# Minibinder design against a Bacteroidota DUF2750 protein

The target is a DUF2750 domain-containing protein from Bacteroidota.

Target sequence: MFKNHIDIKLKHEKFVKKVCETNLVYGLENADGFATSSSNDLEDEDGEPIGIICFWSEKALANSCIKNGWEEYEPTEINLAKFIENWCIGIDNDELLVGTNFDHNMFGYEIEGYELILELIDELKKNNKELDFEKFENLEDLETQIRGAME

Starting binder sequence: RMRPRPSPFELLEEVAETGVAVSSGGRRRIELPEADRARYRADFDAFERRLEENPDLSLQERYDAADALAARYGLEQLLVGYRQPASSARAPQ

Here is the predicted structure of the unmutated complex.
């Protein structure tokens, strides 16, 4: 495995750990919406690359990416519960991907929204943390519903 | 339904194997001129060996090498649309 592929996986693991510690996720936002990329690995039925919406575990990481076509974007802070309920679920429902901790060269980890939710639940459970959701009673309720939707 | 997308390295390899490749999404079919095929095959083999012998090259360095090989043989259009910022997306409902 090439060094940078290992680094991409390590940065994703750090994303999961960090956001579960701080309860904060960062996106890059402008007047038209949030920063996206195109999947290098996956395409839809029409042969178009799958869309990726990009997020970072730390504000400084998001800022490092502004130079290369995202100059008009600003970091936007998102609470972890809202990230899960609105972004991860919505992205999965829209058949898009989540990009985590992309660098300024657009290398980063790509993951399905529901799969990311399951990873976040596992990390939160390891830390004995719960989140206050609007749409779910607790992590167990969330996990049950997400796994049901994936079947 | 999500399907695997060919990587830039796989597209360049296909040209080395058959002289032809089709870009992601099937939009561009590019055929290497017959006169260039032996030279390209040798250059592709050297490119691939360089990557294998240098596991510490960054992903950026590997992609730069692929772009350079493509440029030498007029294959740039096979590699369009990788690692690029895209337009904005609104928050999902």
């Amino acid at each position: 495995m090439f060094k940078n592929h290992i680094d991409i996986k390590l940065k994703h693991e750090k994303f999961v750990k960090k956001v579960c510690e701080t309860n904060l996720v960062y996106g890059l936002e402008n007047a038209d919406g949030f920063a996206t990329s195109s999947s290098n690995d996956l395409e839809d039925e029409d042969g178009e690359p799958i869309g990726i919406i990009c997020f970072w575990s730390e504000k400084a990481l998001a800022n490092s990416c502004i130079k290369n076509g995202w100059e008009e974007y600003e970091p936007t802070e998102i609470n972890l519960a809202k990230f899960i309920e609105n972004w991860c679920i919505g992205i999965d429902n829209d058949e898009l991907l989540v990009g985590t901790n992309f660098d300024h060269n657009m290398f980063g980890y790509e993951i399905e929204g529901y799969e990311l939710i399951l990873e976040l639940i596992d990390e939160l459970k390891k830390n004995n943390k719960e989140l206050d959701f609007e749409k779910f009673e607790n992590l167990e309720d969330l996990e049950t519903q997400i796994r049901g939707a994936m079947e | 339904r999500m399907r695997p997308r060919p990587s830039p390295f796989e597209l360049l390899e296909e040209v080395a194997e058959t002289g032809v490749a089709v870009s992601s999404g099937g939009r561009r079919r590019i055929e290497l001129p017959e006169a260039d095929r032996a030279r390209y095959r040798a250059d592709f083999d050297a490119f691939e060996r360089r990557l294998e012998e240098n596991p510490d090259l960054s992903l950026q360095e590997r992609y730069d090498a692929a772009d350079a090989l493509a440029a030498r043989y007029g294959l740039e259009q096979l590699l369009v649309g990788y690692r690029q910022p895209a337009s904005s997306a609104r928050a999902p409902q």

All structures and effects described here come from a structure prediction model and may not reflect real binding.

## The binder's terminal loops and helix 3

The first variant changes the binder from R to K at position 3, R to Q at 28, A to G at 86 and A to L at 91. Predicted binding is greatly improved, and this becomes the running best. K3 keeps the backbone hydrogen bond to target E43 but gives up the salt bridge, while Q28 makes no steady contact. G86 trades side-chain packing for further backbone bonding to target T36, and L91 extends its packing from target W87 to N86. No single edit can be credited.

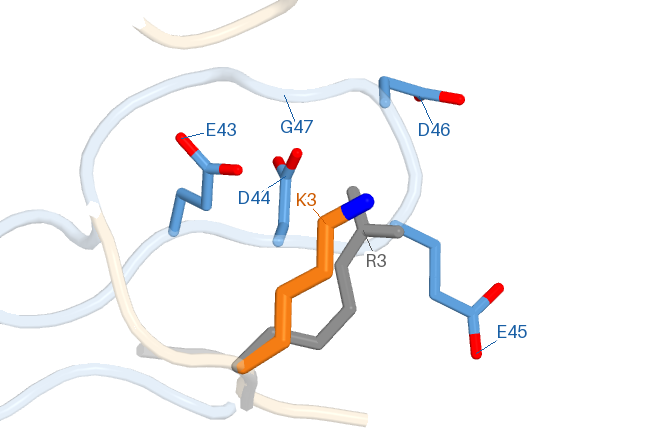
R to K at position 3 near target E43, D44 and E45, with the old side chain gray, the new one orange and target residues blue. In every panel, a dashed line is a polar contact in that particular model; the text follows the consensus of the predictions, so the two can differ.

Changing K back to R at position 3, with S to H at 88, is computed to be unfavorable. R3 regains the salt bridge to target E43. H88, however, loses serine's hydrogen bonds to target N30 and Y73, which may outweigh that gain.

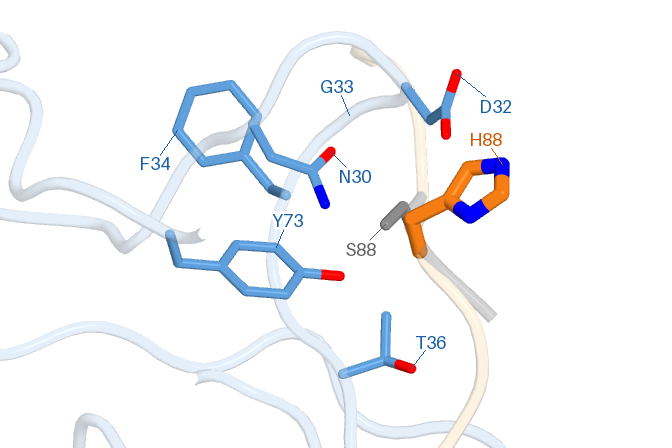
S to H at position 88, with target N30, D32, G33 and Y73.

With M to R at position 2 and R to E at 83, predicted affinity is far lower, and the model cannot place the binder reliably. M2 had rested on target L42, I50 and L97, a hydrophobic patch ill suited to a charge. R83 had bonded to target N40 and N105 and lain against F107. Either edit could be responsible.

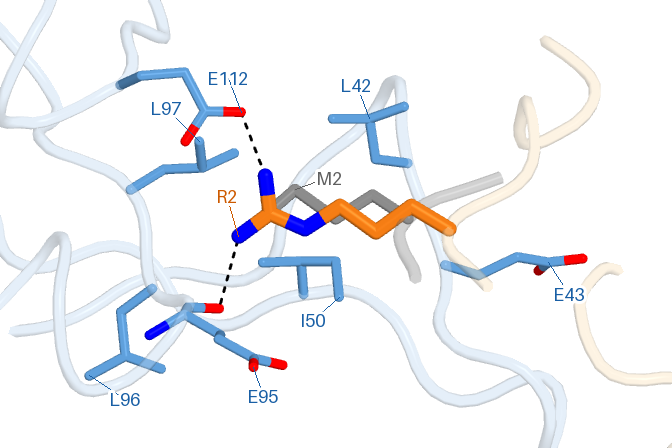
M to R at position 2, with target L42, I50 and L97.

Pairing Q to D at position 60 with G to P at 86 underperforms badly in silico, leaving no trustworthy binding mode. Q60, in helix 3, had touched target N105. Proline lacks an amide hydrogen, so it probably disrupts the backbone pairing of G86 with target T36, though the new charge at 60 may also matter.

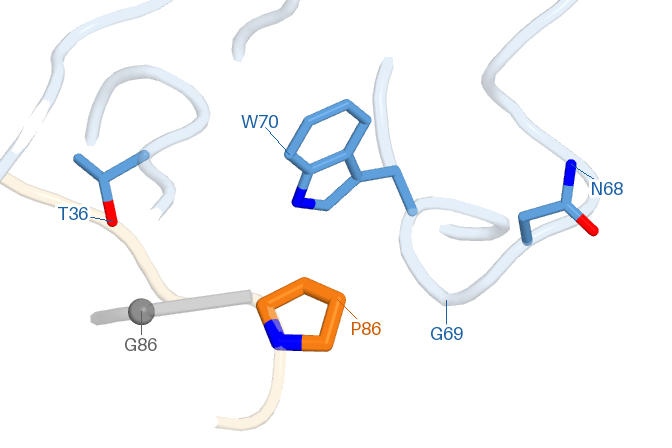
G to P at position 86, with target T36, G69 and W70.

The next variant combines P to A at position 6, L to I at 59, S to G at 88 and R to K at 90. Predicted binding is reduced. A6 has no steady contact, and I59 shifts from target N4 toward F2. G88 cannot bond to target N30 and Y73 as serine does, and K90 drops the bond to the backbone of target A31. These polar losses plausibly outweigh new contacts elsewhere.

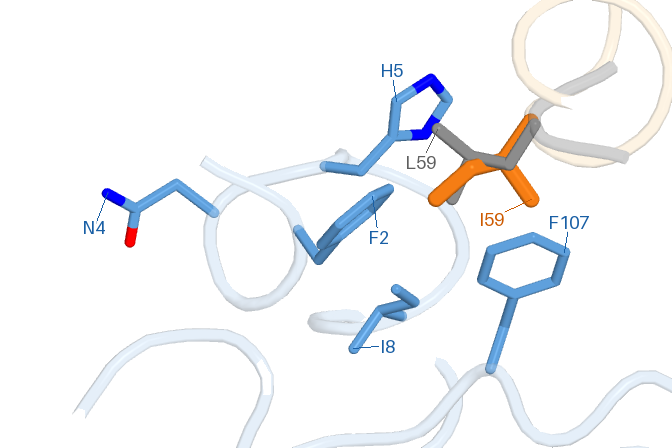
L to I at position 59, with target F2, N4, H5 and F107.

On its own, P to N at position 6 is computed to be strongly unfavorable, and the binder's placement becomes uncertain. P6 only grazes target E43, so its contacts do not explain the result.

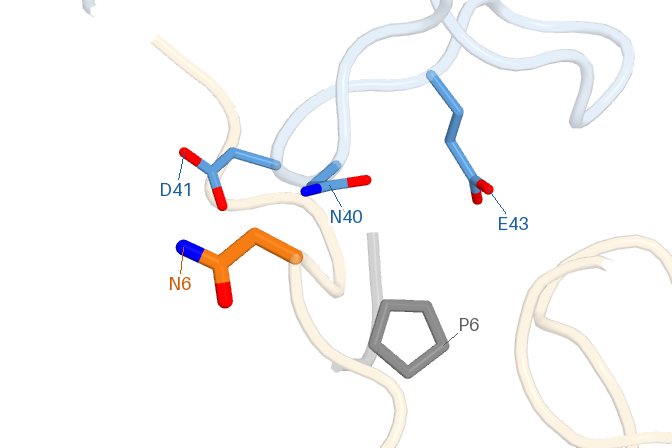
P to N at position 6, laid onto the earlier design's pose, with target N40, D41 and E43.

A to R at position 89, together with P to F at 92, lowers predicted affinity. R89 keeps the backbone bond to target F34 and reaches beyond I53 to L96, bringing a charge near hydrophobic side chains. F92 stays against target W87 but exchanges D94 for N86. Binder helix 3 also loses contact with target F2 and H5, so the cause is unclear.

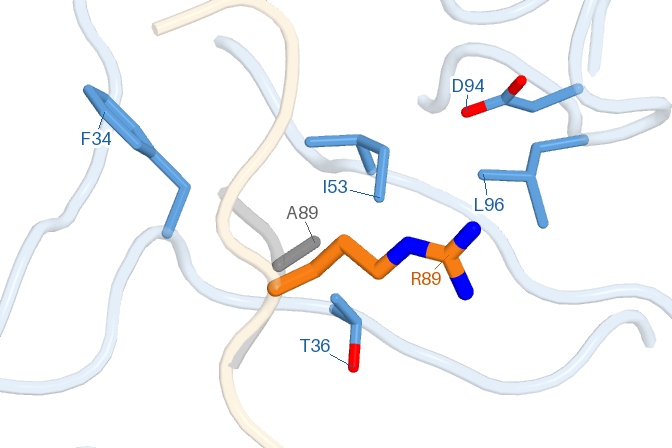
A to R at position 89, with target F34, I53 and L96.

## Around target N4, F107 and I53

The single edit L to F at position 59 underperforms in silico. The ring adds packing on target K3 and I8, but the backbone hydrogen bond to target N4 disappears, as does the bond from binder R83 to target N105. Extra bulk here seems a poor exchange for polar contacts.

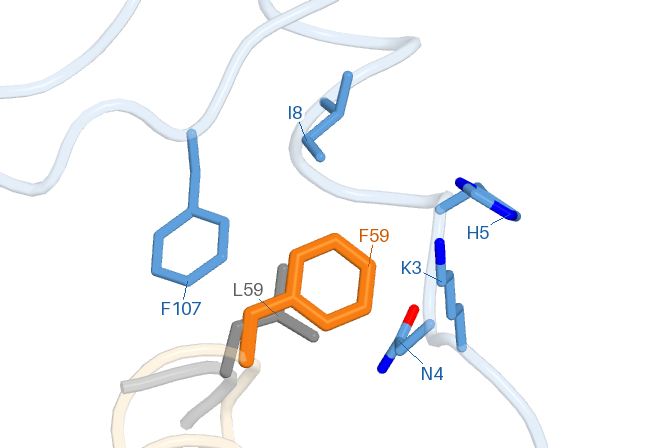
L to F at position 59, with target K3, N4, H5, I8 and F107.

Predicted affinity is much higher with Q to N at position 60 and A to L at 89, and both edits enter the running best. N60 touches target F107 as well as N105. L89 keeps alanine's backbone bond to target F34 and its packing on I53, where a larger nonpolar side chain may bury more surface. Binder Y63 also gains contact with target N40. The two edits' contributions cannot be separated.

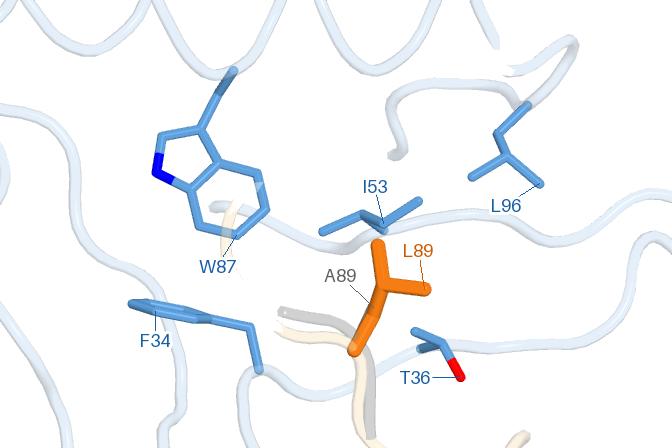
A to L at position 89, with target F34, I53 and L96.

L to N at position 59 then outperforms that design in silico and is carried forward. In the design it replaces, L59 only packs against target N4, H5 and F107. N59 lets go of H5 but hydrogen-bonds to N4 through both backbone and side chain. A compact amide appears to suit this polar partner better than a hydrocarbon does.

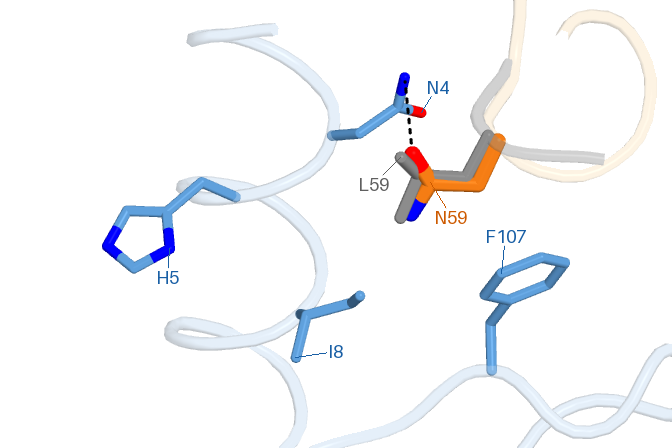
L to N at position 59, with target N4, H5 and F107.

## Along target residues 30 to 49

Q to I at position 84 with S to L at 88 sharply reduces predicted binding. I84 keeps the backbone bond to target S38 but loses the one to S37. L88 abandons target N30 and Y73 and takes over the F34 and I53 site, pushing binder L89 toward target D32. The loop slips out of register, perhaps because the new leucine competes for the hydrophobic spot.

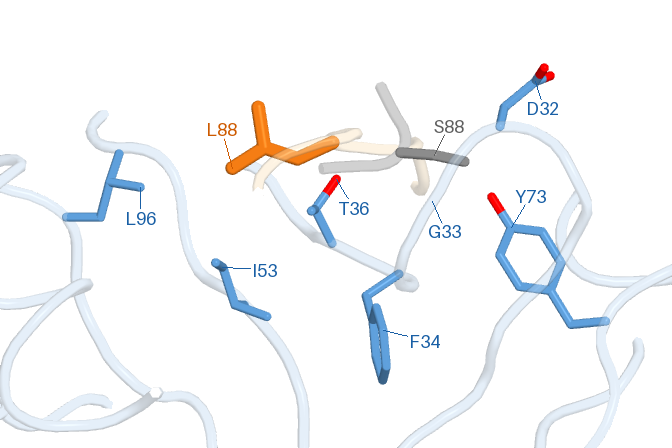
S to L at position 88, with target D32, F34, I53 and Y73.

A variant with R to S at position 5, Q to M at 84, R to I at 90 and L to V at 91 is computed to be highly unfavorable. The binder docks differently. R5 had bonded to the backbone of target S39 and D41 and lain along N40 to E43 and P49, whereas S5 sits at T36. M84 moves to target W87, and I90 and V91 end up near target Y114. The rearrangement obscures each edit's role.

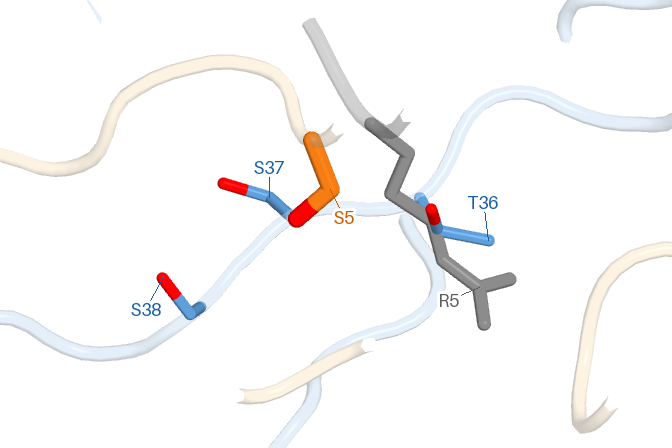
R to S at position 5, with the old binder laid onto the new pose, beside target T36, S37 and S38.

Predicted affinity is also far lower for R to E at position 5 with N to S at 59. The pose changes again, with E5 at target T36 and S59 leaving target N4 for E29. Both replacements of R5 accompany a different pose, suggesting that its long, positive side chain anchors the binder on the acidic loop, although neither is tested alone.

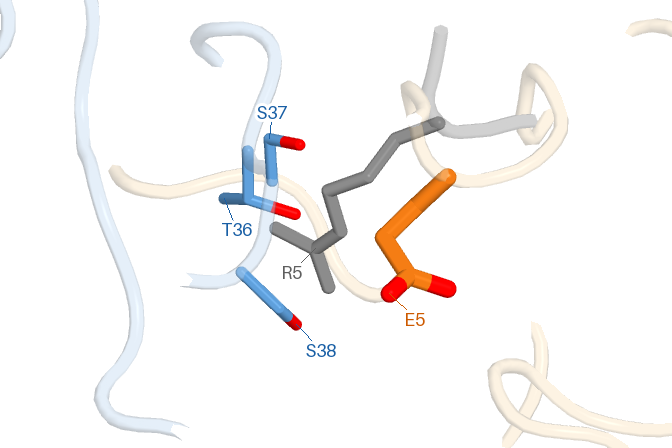
R to E at position 5, with the old binder laid onto the new pose, beside target T36, S37 and S38.

Combining P to L at position 6, P to W at 55, L to R at 89 and R to I at 90 underperforms in silico. L6 has no steady contact, while W55 gains packing on target K3. R89 again brings a charge near target I53 and L96, and I90 loses the bond to the backbone of target A31. Those last two changes are plausible causes.

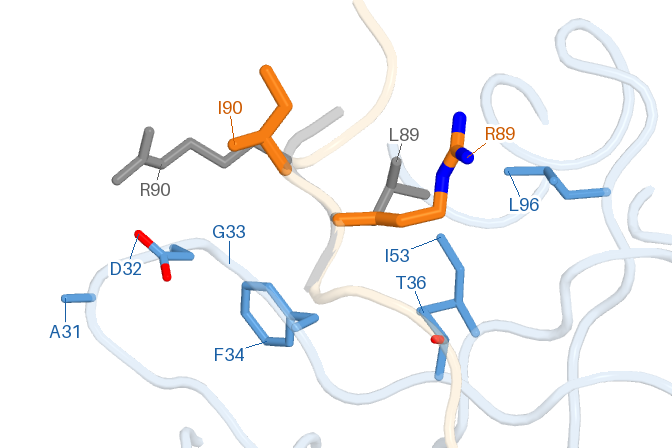
L to R at position 89 and R to I at 90, with target A31, D32, I53 and L96.

G to P at position 86, this time alone, greatly reduces predicted binding. P86 packs on target G69, W70 and M106, but the hydrogen bonds to T36 are gone, and binder Q84 loses its bond to target S37. The new packing apparently cannot replace backbone pairing.

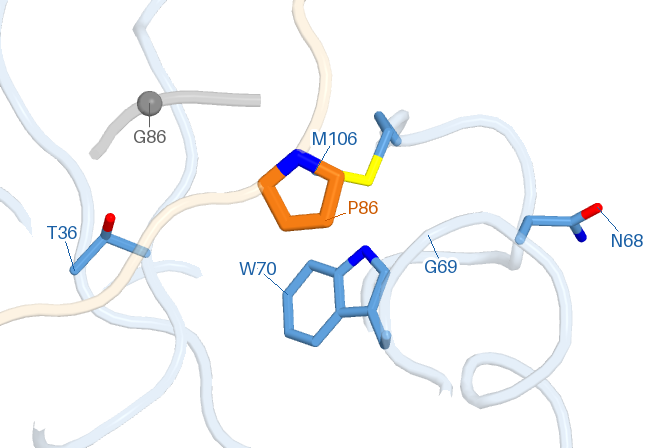
G to P at position 86, with the old binder laid onto the new pose, beside target T36, G69, W70 and M106.

For G to M at position 86, predicted affinity is much lower too. M86 retains the bonds to target T36 and adds packing on S37 and S38, while binder Y63 loses target N40. Lost backbone bonds therefore cannot explain both results at 86. Glycine's small size or conformational freedom may be what matters.

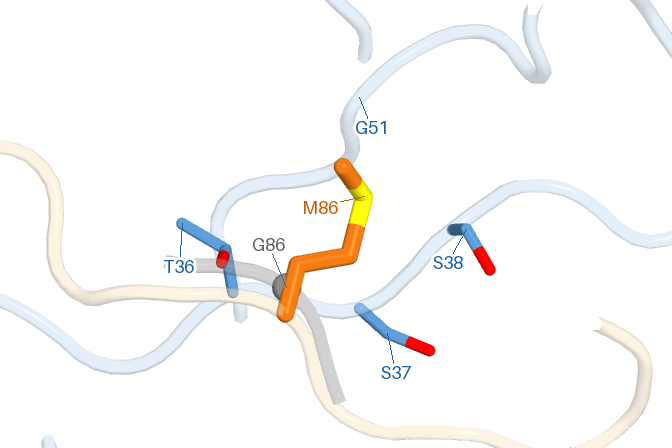
G to M at position 86, with target T36, S37 and S38.

R to L at position 27 with Y to W at 82 is computed to be very unfavorable. L27 forfeits the salt bridge to target E48. W82 still touches target N40, but binder R5, Y63 and R83 all lose contact with it, perhaps crowded out by the larger ring. Either effect could account for the decline.

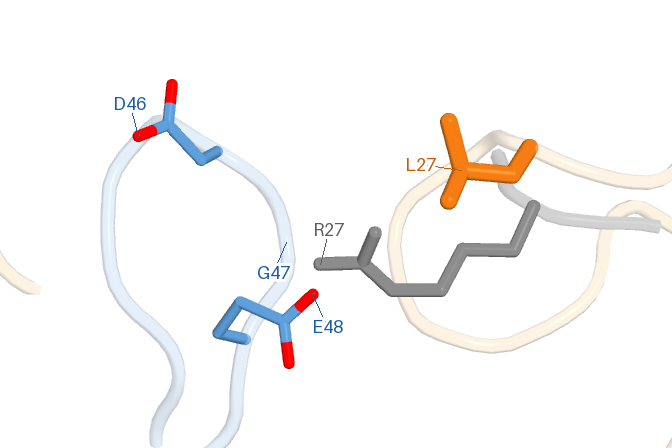
R to L at position 27, with target D46, G47 and E48.

## What the predictions favor

The best design is the variant that introduces N59. It also carries K3, Q28, N60, G86, L89 and L91, and its predicted binding is far better than the starting binder's, with a confidently modelled interface.

Final binder sequence: RMKPRPSPFELLEEVAETGVAVSSGGRQRIELPEADRARYRADFDAFERRLEENPDLSNNERYDAADALAARYGLEQLLVGYRQPGSSLRLPQ

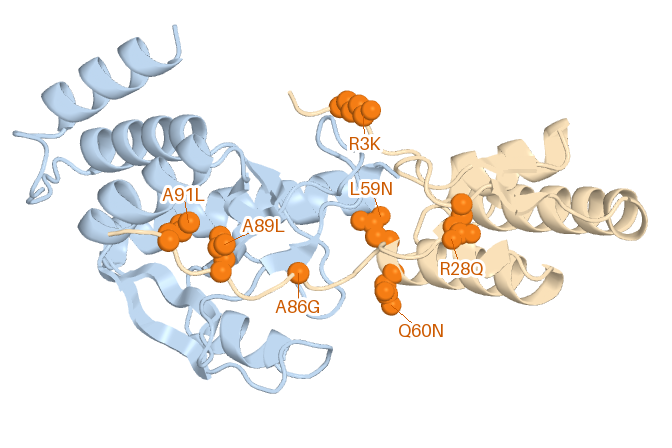
The final complex, with the target pale blue, the binder pale orange and side chains that differ from the start as orange spheres.

The predictions favor an extended binder loop whose backbone pairs with target F34 and T36 to S38. Along it, they prefer glycine at 86, serine at 88 for target N30 and Y73, leucine at 89 for target I53, and arginine at 90 for the backbone of target A31. Binder P85 and L91 cover target W70 and W87.

On the target's acidic loop, they favor positive binder residues: K3 and R5 around E43, and R27 opposite E48. Binder M2 supplies a nonpolar side chain for target L42, I50 and L97. In helix 3, compact amides at 59 and 60 meet target N4, N105 and F107.

The single edits argue against proline or methionine at 86, phenylalanine at 59 and asparagine at 6. Less directly, the combined edits argue against a charge at 2 or 89, replacing R5, R27, S88 or R90, and crowding target N40. Added packing that costs hydrogen bonds is generally computed to be a poor trade.